# Side-chain replacements in a minibinder against a Xenorhabdus HNH endonuclease

The target was an HNH endonuclease from Xenorhabdus.

Target sequence: MTVTIWNWQNEEGTSELECPCGSWKEHWKRFSEEDWPQQCAVYECNSPPEVGAHIINDDGDRIIVPMCNSCNGRGAGDFRFSLKDMRNPVSSEASDLCGQD

Starting binder sequence: SLQRDFLLLMDKSDLSSAQRRRLHDIMGAKQKMMKTDDGQRAAIKGAIKEVKGDKKMSKFMRELAKRNFPEVLN

Computed backbone of the complex, before any changes:
């Protein structure tokens, strides 16, 4: 999966979604093949990430990224951002695979 | 790829936070056109024009062009 680093926003209507992995943070950790990072995925945000946030871009790509609660609390349309890195994007749609354990 | 080189050059750069935000905004506005090689060439040419007058941002964009589409520098 290859996605752009530009033109992301928080995905509306996702607060009630549950991942069988236990959390969206655990979903990200399982599928990213990386350690939980020390900084929020939002470009120029230096806060520690606290959650696996649902984000969507203008191409309709829907992914999970590590995000601090402040950035994750900002509404779609009010906060558009770039990502720091996109080497192993984690699809929010891969949650079906969590149940296969 | 152009996005990977953008990130690598950004990481090595001495650009200010405002300059970095400006370059991200410029590239983001051109993101859809950059899905083809011809679109990437046009996006780089346009970005070089948009940062004309800023020495560091112009150097950044010209180095990005040199790595990906050197022909746009002429």
């Amino acid at each position: 999966m290859t996605v752009t680093i530009w033109n992301w926003q928080n995905e509306e209507g996702t607060s009630e979604l549950e991942c069988p992995c236990g959390s969206w943070k655990e979903h990200w950790k399982r599928f990213s093949e990386e350690d939980w990072p020390q900084q929020c995925a939002v470009y120029e945000c230096n806060s520690p990430p606290e959650v696996g946030a649902h984000i969507i871009n203008d191409d309709g790509d829907r992914i999970i990224v590590p995000m601090c609660n402040s950035c994750n609390g900002r509404g779609a349309g009010d906060f558009r951002f770039s990502l720091k890195d996109m080497r192993n994007p984690v699809s929010s749609e891969a949650s079906d695979l969590c149940g296969q354990d | 790829s152009l996005q990977r080189d953008f990130l690598l050059l950004m990481d090595k750069s001495d650009l200010s936070s405002a300059q970095r935000r400006r370059l991200h905004d410029i590239m983001g506005a051109k993101q859809k056109m950059m899905k083809t090689d011809d679109g990437q060439r046009a996006a780089i040419k346009g970005a070089i024009k948009e940062v004309k007058g800023d020495k560091k941002m112009s150097k950044f964009m010209r180095e990005l062009a040199k790595r990906n589409f050197p022909e746009v520098l002429n």

All structures and binding changes described here were predicted by computation, and none was measured.

## Step 1: R20K/G28Q

The starting binder served as the first reference, the best design so far. In its second helix, R20 lay against target Y43, and the backbone of G28 formed a hydrogen bond with target N7. With R20K/G28Q, predicted binding came out weaker than for the reference, which was kept.

The variant could not be placed reliably on the target. A side chain at position 28 may have crowded a close backbone approach, although the replacements were not tested separately.

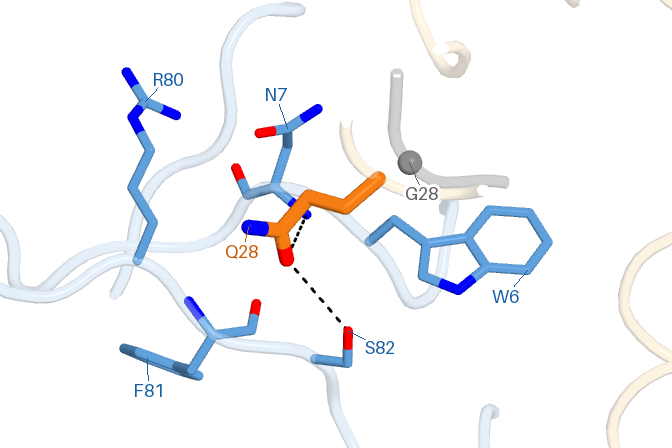
G28Q near target W6, N7 and S82, with the old residue in gray, the new one in orange and target residues in blue. Only one of the repeated predictions is pictured each time, with dashes for its possible hydrogen bonds; the text follows the consensus of the predictions, so the two can differ.

## Step 2: R20K/R21E

Next to the binder's R20, which touched target Y43, R21 formed a salt bridge with target E44. The binder bearing R20K/R21E was predicted to engage the target about as tightly as the reference, and was not adopted.

K20 still met Y43, E21 put a negative charge near E44, and the binder's Q31 gained a hydrogen bond to target N7. Tolerance of the charge reversal suggested that the salt bridge contributed little.

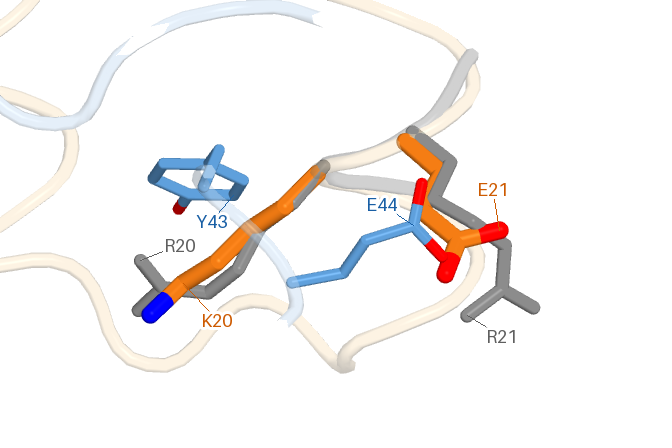
R20K/R21E beside target Y43 and E44.

## Step 3: H24Y/G28V

The binder's H24 hydrogen-bonded to target W6 and S82 and rested against Y43 and S82, while G28 made its backbone bond to target N7. Carrying H24Y/G28V, the binder fell far short of the reference in predicted binding, and both replacements were dropped.

No dependable pose emerged. Both new residues were bulkier, so crowding at either site was plausible.

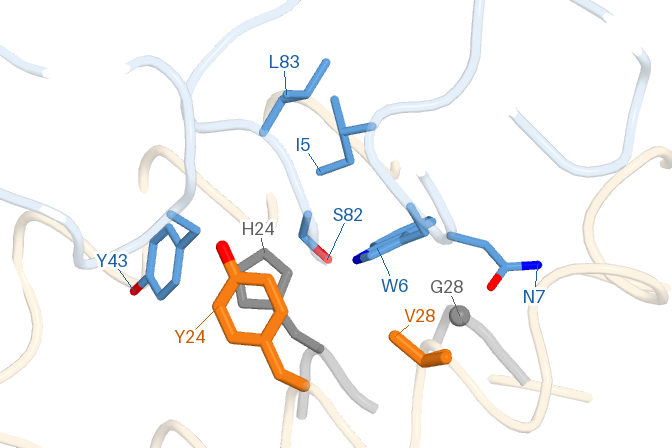
H24Y/G28V among target W6, N7, Y43 and S82.

## Step 4: M10F/K35A

M10, in the binder's first helix, only grazed target Y43, and K35, in the second, formed a salt bridge with target D59. Given M10F/K35A, predicted binding dropped, and the reference stood.

F10 settled against Y43 and the binder's Q31 gained a hydrogen bond to target N7, but A35 made no lasting contact. The lost salt bridge may have outweighed these gains, unless phenylalanine was itself unfavorable.

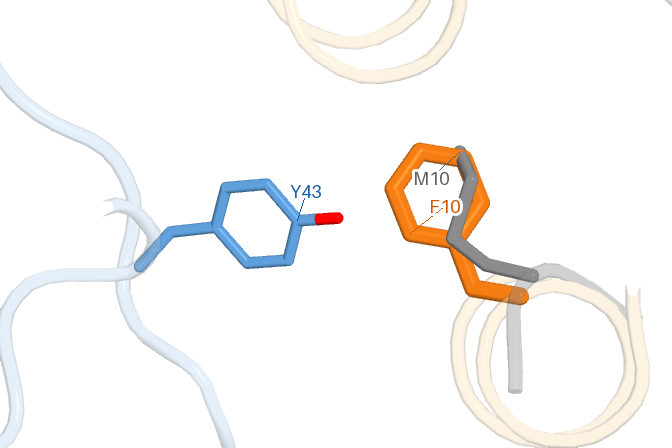
M10F beside target Y43.

## Step 5: Q31D

Q31, in the binder's second helix, lay against target T4 and W6 and hydrogen-bonded to D59. With Q31D, computed binding came out stronger, and this variant became the reference.

D31 kept the contacts with T4 and W6 and formed a hydrogen bond to T4. The shorter side chain apparently positioned an acceptor well for the threonine, enough to offset bringing a negative charge near target D59.

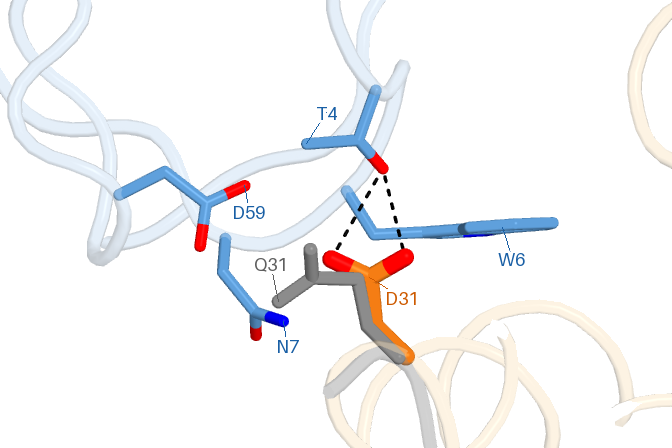
Q31D among target T4, W6, N7 and D59.

## Step 6: R21M/H24L

The binder's R21 was paired with target E44, and H24 touched target Y43 and S82 while hydrogen-bonding to W6 and S82. The binder bearing R21M/H24L was predicted to engage the target more tightly, and both replacements were carried forward.

M21 lay along E44 and L24 against Y43 and S82, without the former polar bonds. The binder's L7 and M10 now rested on Y43, and R20 exchanged its packing against that residue for a hydrogen bond. A more hydrophobic surround for the tyrosine probably helped, though neither replacement could be credited alone.

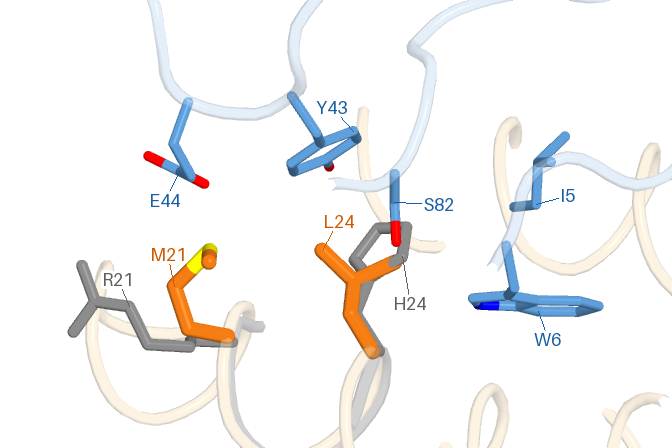
R21M/H24L near target W6, Y43, E44 and S82.

## Step 7: F6T

F6, in the binder's first helix, lay against target I5 and W6. The F6T variant greatly underperformed the reference in predicted binding and was set aside.

T6 made no persistent contact. The binder's Q3 gained a hydrogen bond to target T4 and R20 leaned on target Y43 again, but these did not compensate. Threonine was probably too small to cover the nonpolar patch, and it also favors helices less.

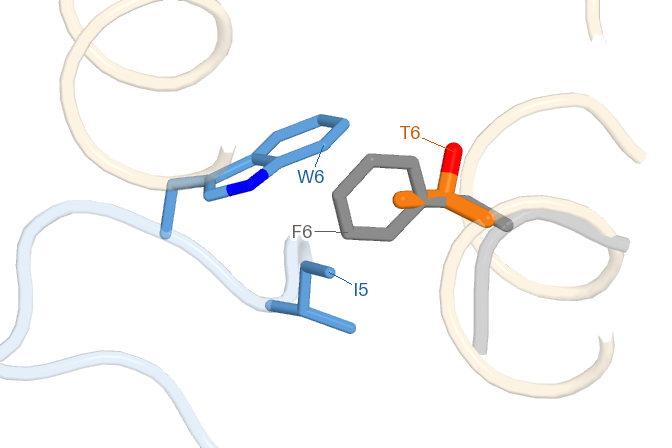
F6T beside target I5 and W6.

## Step 8: L7D/M27Y

The binder's L7 touched target I5, Y43 and K84, and M27 lay against target W6. Given L7D/M27Y, predicted binding fell sharply, so the reference was retained.

The model found no convincing arrangement for the complex. Burying aspartate beside nonpolar groups would be costly, and tyrosine might have crowded W6, so either could have been responsible.

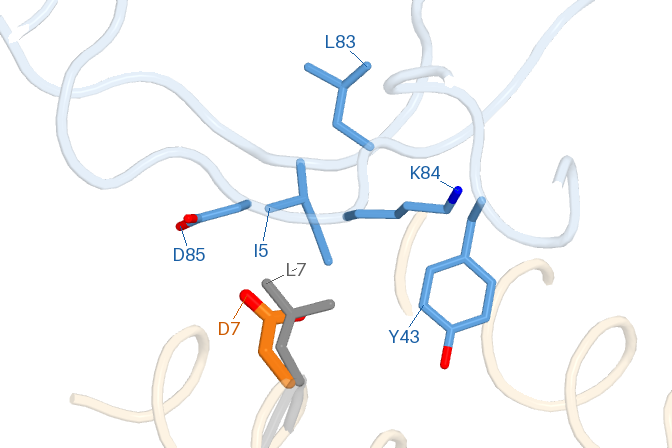
L7D near target I5, Y43 and K84, with the variant laid onto the earlier design's pose.

## Step 9: D31Q

The binder's D31 hydrogen-bonded to target T4 and touched T4 and W6, close to the like charge of D59. With D31Q, predicted binding came out weaker, and aspartate stayed.

Q31 recovered its hydrogen bond to D59 but lacked the one to T4. This mirrored step 5 and suggested that T4 was the more valuable partner.

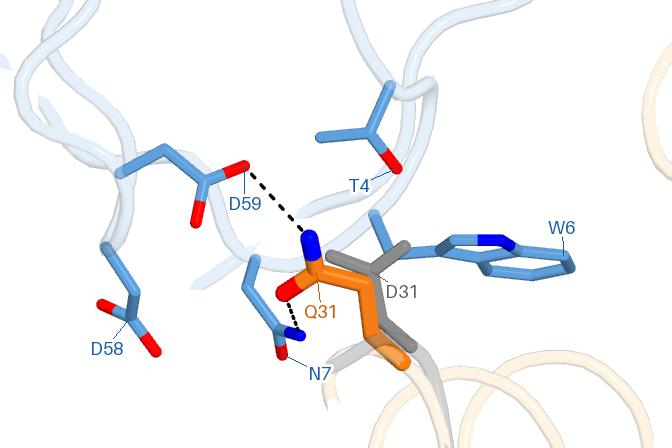
D31Q among target T4, W6, N7 and D59.

## Step 10: M34Y

M34, in the binder's second helix, rested against target W6. The binder bearing M34Y was predicted to engage the target far less tightly than the reference, and was discarded.

Y34 also touched W6, so the contacts did not explain the loss. A rigid ring may have fitted less well than flexible methionine.

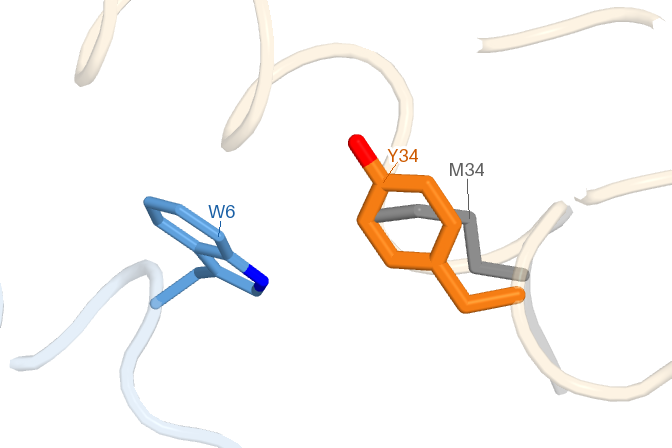
M34Y beside target W6.

## Step 11: R4Y/K35F

R4, in the binder's first helix, lay against the similarly charged target R87, while K35 paired with target D59. The R4Y/K35F variant trailed the reference by a wide margin in computed binding and was not kept.

Y4 only brushed target M86, and F35 scarcely reached D59. The salt bridge was lost, as in step 4, and neither ring found much surface in return. Their separate effects remained unknown.

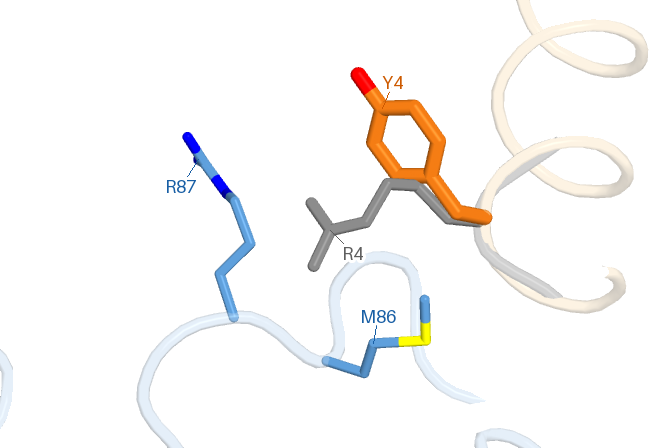
R4Y near target M86 and R87.

## Step 12: F6D/M21Q

The binder's F6 covered target I5 and W6, and M21 lay along target E44. Given F6D/M21Q, predicted binding dropped steeply, leaving the reference unchanged.

The variant's position on the target was uncertain. F6D was the likelier cause, since removing the ring alone had been costly in step 7, whereas position 21 had appeared tolerant in step 2.

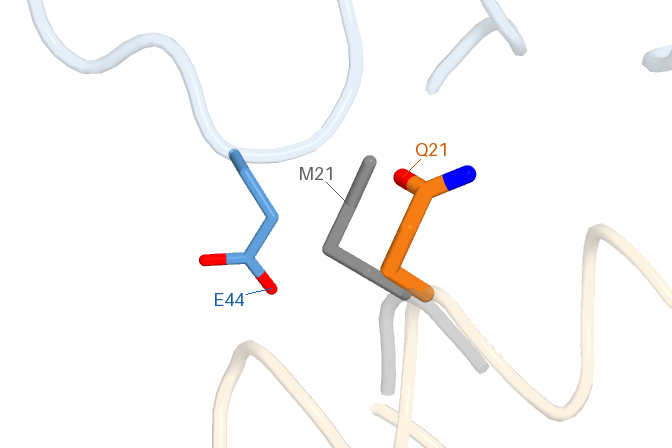
M21Q beside target E44, with the variant laid onto the earlier design's pose.

## Step 13: M27S

The binder's M27 sat against target W6. With M27S, predicted binding came out about equal to that of the reference, and methionine was retained.

S27 still touched W6 and added a hydrogen bond to it. That bond may have made up for the smaller nonpolar surface.

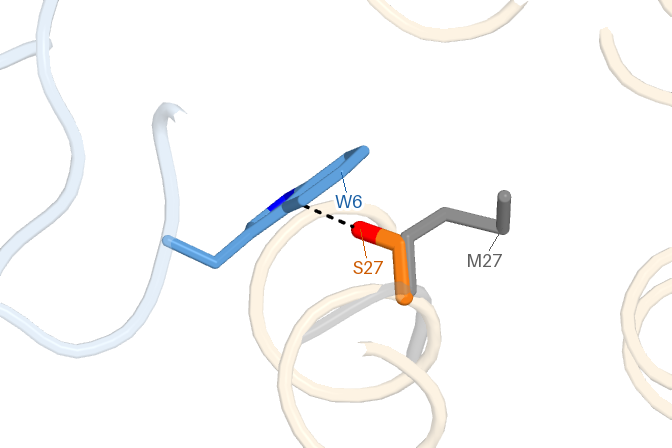
M27S beside target W6.

## Step 14: R20K/L24W

The binder's R20 hydrogen-bonded to target Y43, and L24 fitted against target Y43 and S82. The binder bearing R20K/L24W was expected to engage the target much less tightly, and the reference remained.

No trustworthy pose was obtained. Because K20 had been tolerated in step 2, suspicion fell mainly on tryptophan, which, like tyrosine in step 3, may have been too large for the site.

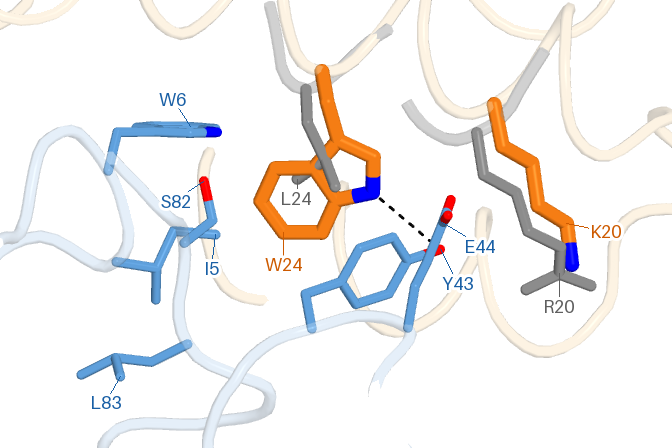
R20K/L24W near target W6, Y43, E44 and S82.

## Step 15: R20K/D31Q

The binder's R20 and D31 formed hydrogen bonds to target Y43 and T4, respectively, and D31 also touched target W6. The R20K/D31Q variant underperformed the reference in predicted binding and was not adopted.

K20 made only glancing contact with target Y43 and E44. Q31 touched T4 but bonded to target D59, and no longer lay against W6. The decline resembled that from D31Q alone, so lysine may have added little cost.

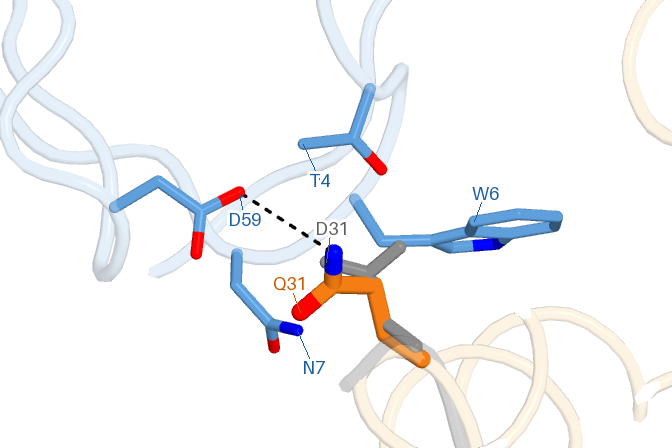
D31Q near target T4, W6, N7 and D59.

## Step 16: G28Q/K49E

The binder's G28 bonded through its backbone to target N7, while K49, in the third helix, had no regular target contact. Given G28Q/K49E, computed binding fell greatly, and neither replacement was kept.

E49 remained out of contact. Q28 kept the backbone bond, added another to the backbone of N7, and pressed against target W6, N7 and R80. Elsewhere in the binder, D31 bonded to N7, L24 shifted from target S82 to W6, and Q3 lost W6. Glutamine may have displaced the helices despite its added contacts, though an indirect effect of K49E was not excluded.

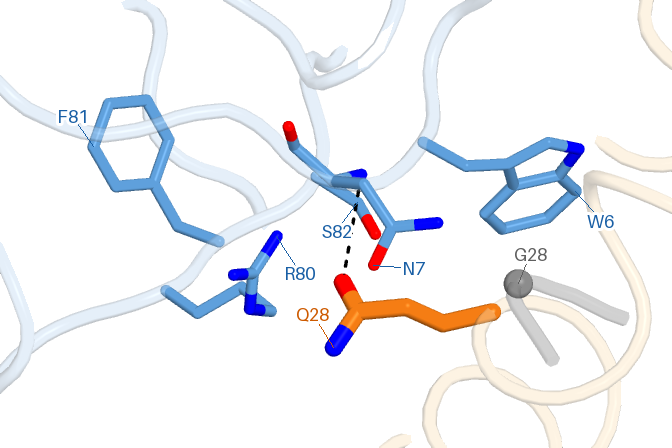
G28Q among target W6, N7, R80 and S82.

## Step 17: R4L/S17M

The binder's R4 lay against the like-charged target R87, and S17, in the second helix, hydrogen-bonded to target E44. With R4L/S17M, predicted binding came out stronger, and the variant became the reference.

L4 rested on target M86, and M17 spanned target Y43 and E44. The binder's Q3 also reached M86, and R20 regained its packing against Y43. Relief of charge repulsion and wider nonpolar contact could both have contributed, but their shares were not resolved.

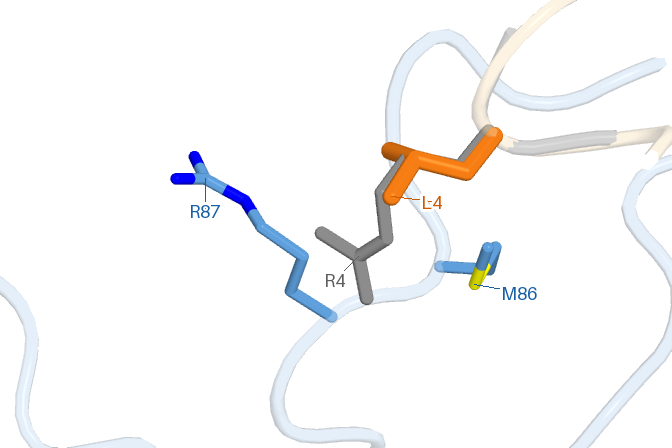
R4L near target M86 and R87.

## Step 18: R20K/L24R

The binder's R20 both touched and hydrogen-bonded to target Y43, and L24 lay against target Y43 and S82. The binder bearing R20K/L24R was predicted to engage the target far less tightly than the reference, and was set aside.

K20 hardly met Y43. R24 touched Y43 and bonded to S82 and the backbone of target L83, but the binder's L4, L7 and M10 lost contact with target M86, K84 and Y43, respectively. Accommodating the long, charged arginine probably pushed the first helix away.

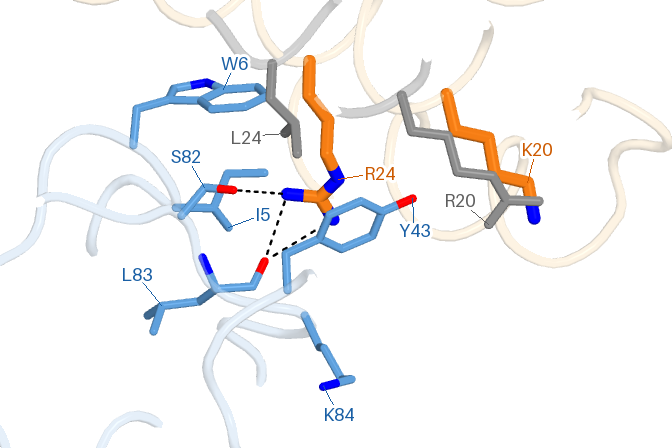
R20K/L24R near target Y43, S82, L83 and K84.

## Step 19: D25E/D31Q

D25, in the binder's second helix, made no sustained target contact, whereas D31 bonded to target T4 and touched W6. The D25E/D31Q variant fell behind the reference in predicted binding and was not carried forward.

E25 likewise found no partner. Q31 hydrogen-bonded to target N7 and D59 but not to T4, whose lost bond again offered the simplest explanation.

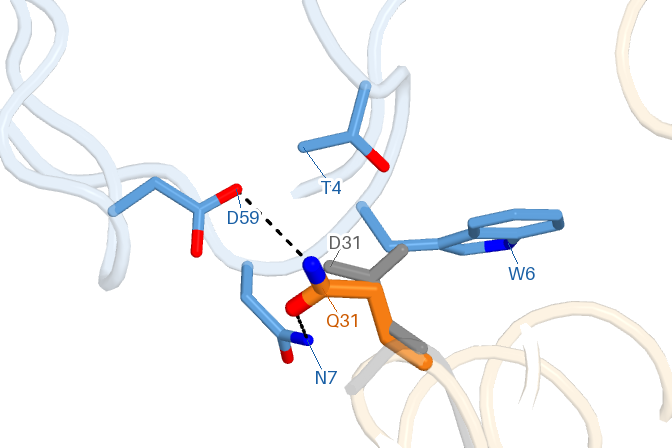
D31Q among target T4, W6, N7 and D59.

## The final design

The best design overall came from step 17 and carried R4L/S17M/R21M/H24L/Q31D. Its predicted binding was far stronger than that of the starting binder, and its interface was modelled with confidence.

Final binder sequence: SLQLDFLLLMDKSDLSMAQRMRLLDIMGAKDKMMKTDDGQRAAIKGAIKEVKGDKKMSKFMRELAKRNFPEVLN

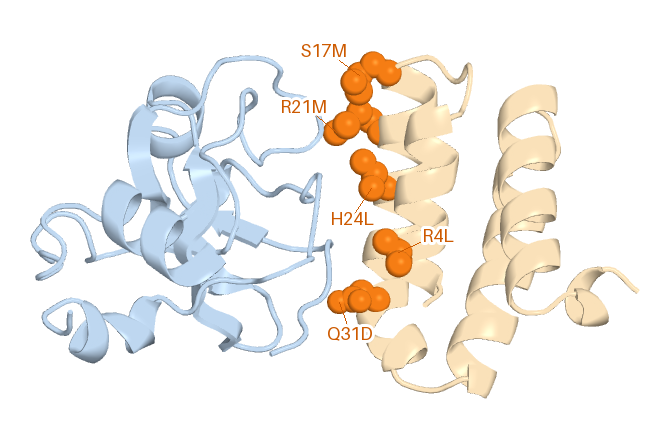
The final complex, with the target in pale blue, the binder in pale orange and side chains differing from the start as orange spheres.

## What the predictions favored

The predictions favored a binder whose first two helices covered target loop residues, especially I5, W6 and Y43, with well-fitted nonpolar side chains. Binder F6 over I5 and W6, and M34 against W6, had the clearest support, since F6T and M34Y were each very costly alone. Position 27 accepted methionine or serine. Binder L7, M10, M17 and L24 surrounded target Y43, with L4 on target M86 and M21 on target E44, although the replacements among these were favored only in pairs.

Among polar binder residues, aspartate at 31, bonded to target T4, was consistently preferred to glutamine. The final design also retained Q3 bonded to the backbone of target V3 and I5, R20 bonded to Y43, and K35 paired with D59. Both variants lacking K35 fared worse, whereas the salt bridge to target E44 appeared dispensable.

The predictions argued against small polar residues at binder position 6 and tyrosine at 34. Less directly, from paired replacements, they argued against aspartate at 7, large aromatic residues or arginine at 24, and glutamine or valine in place of G28 beside target N7. Added hydrogen bonds did not rescue variants that disturbed the surrounding fit.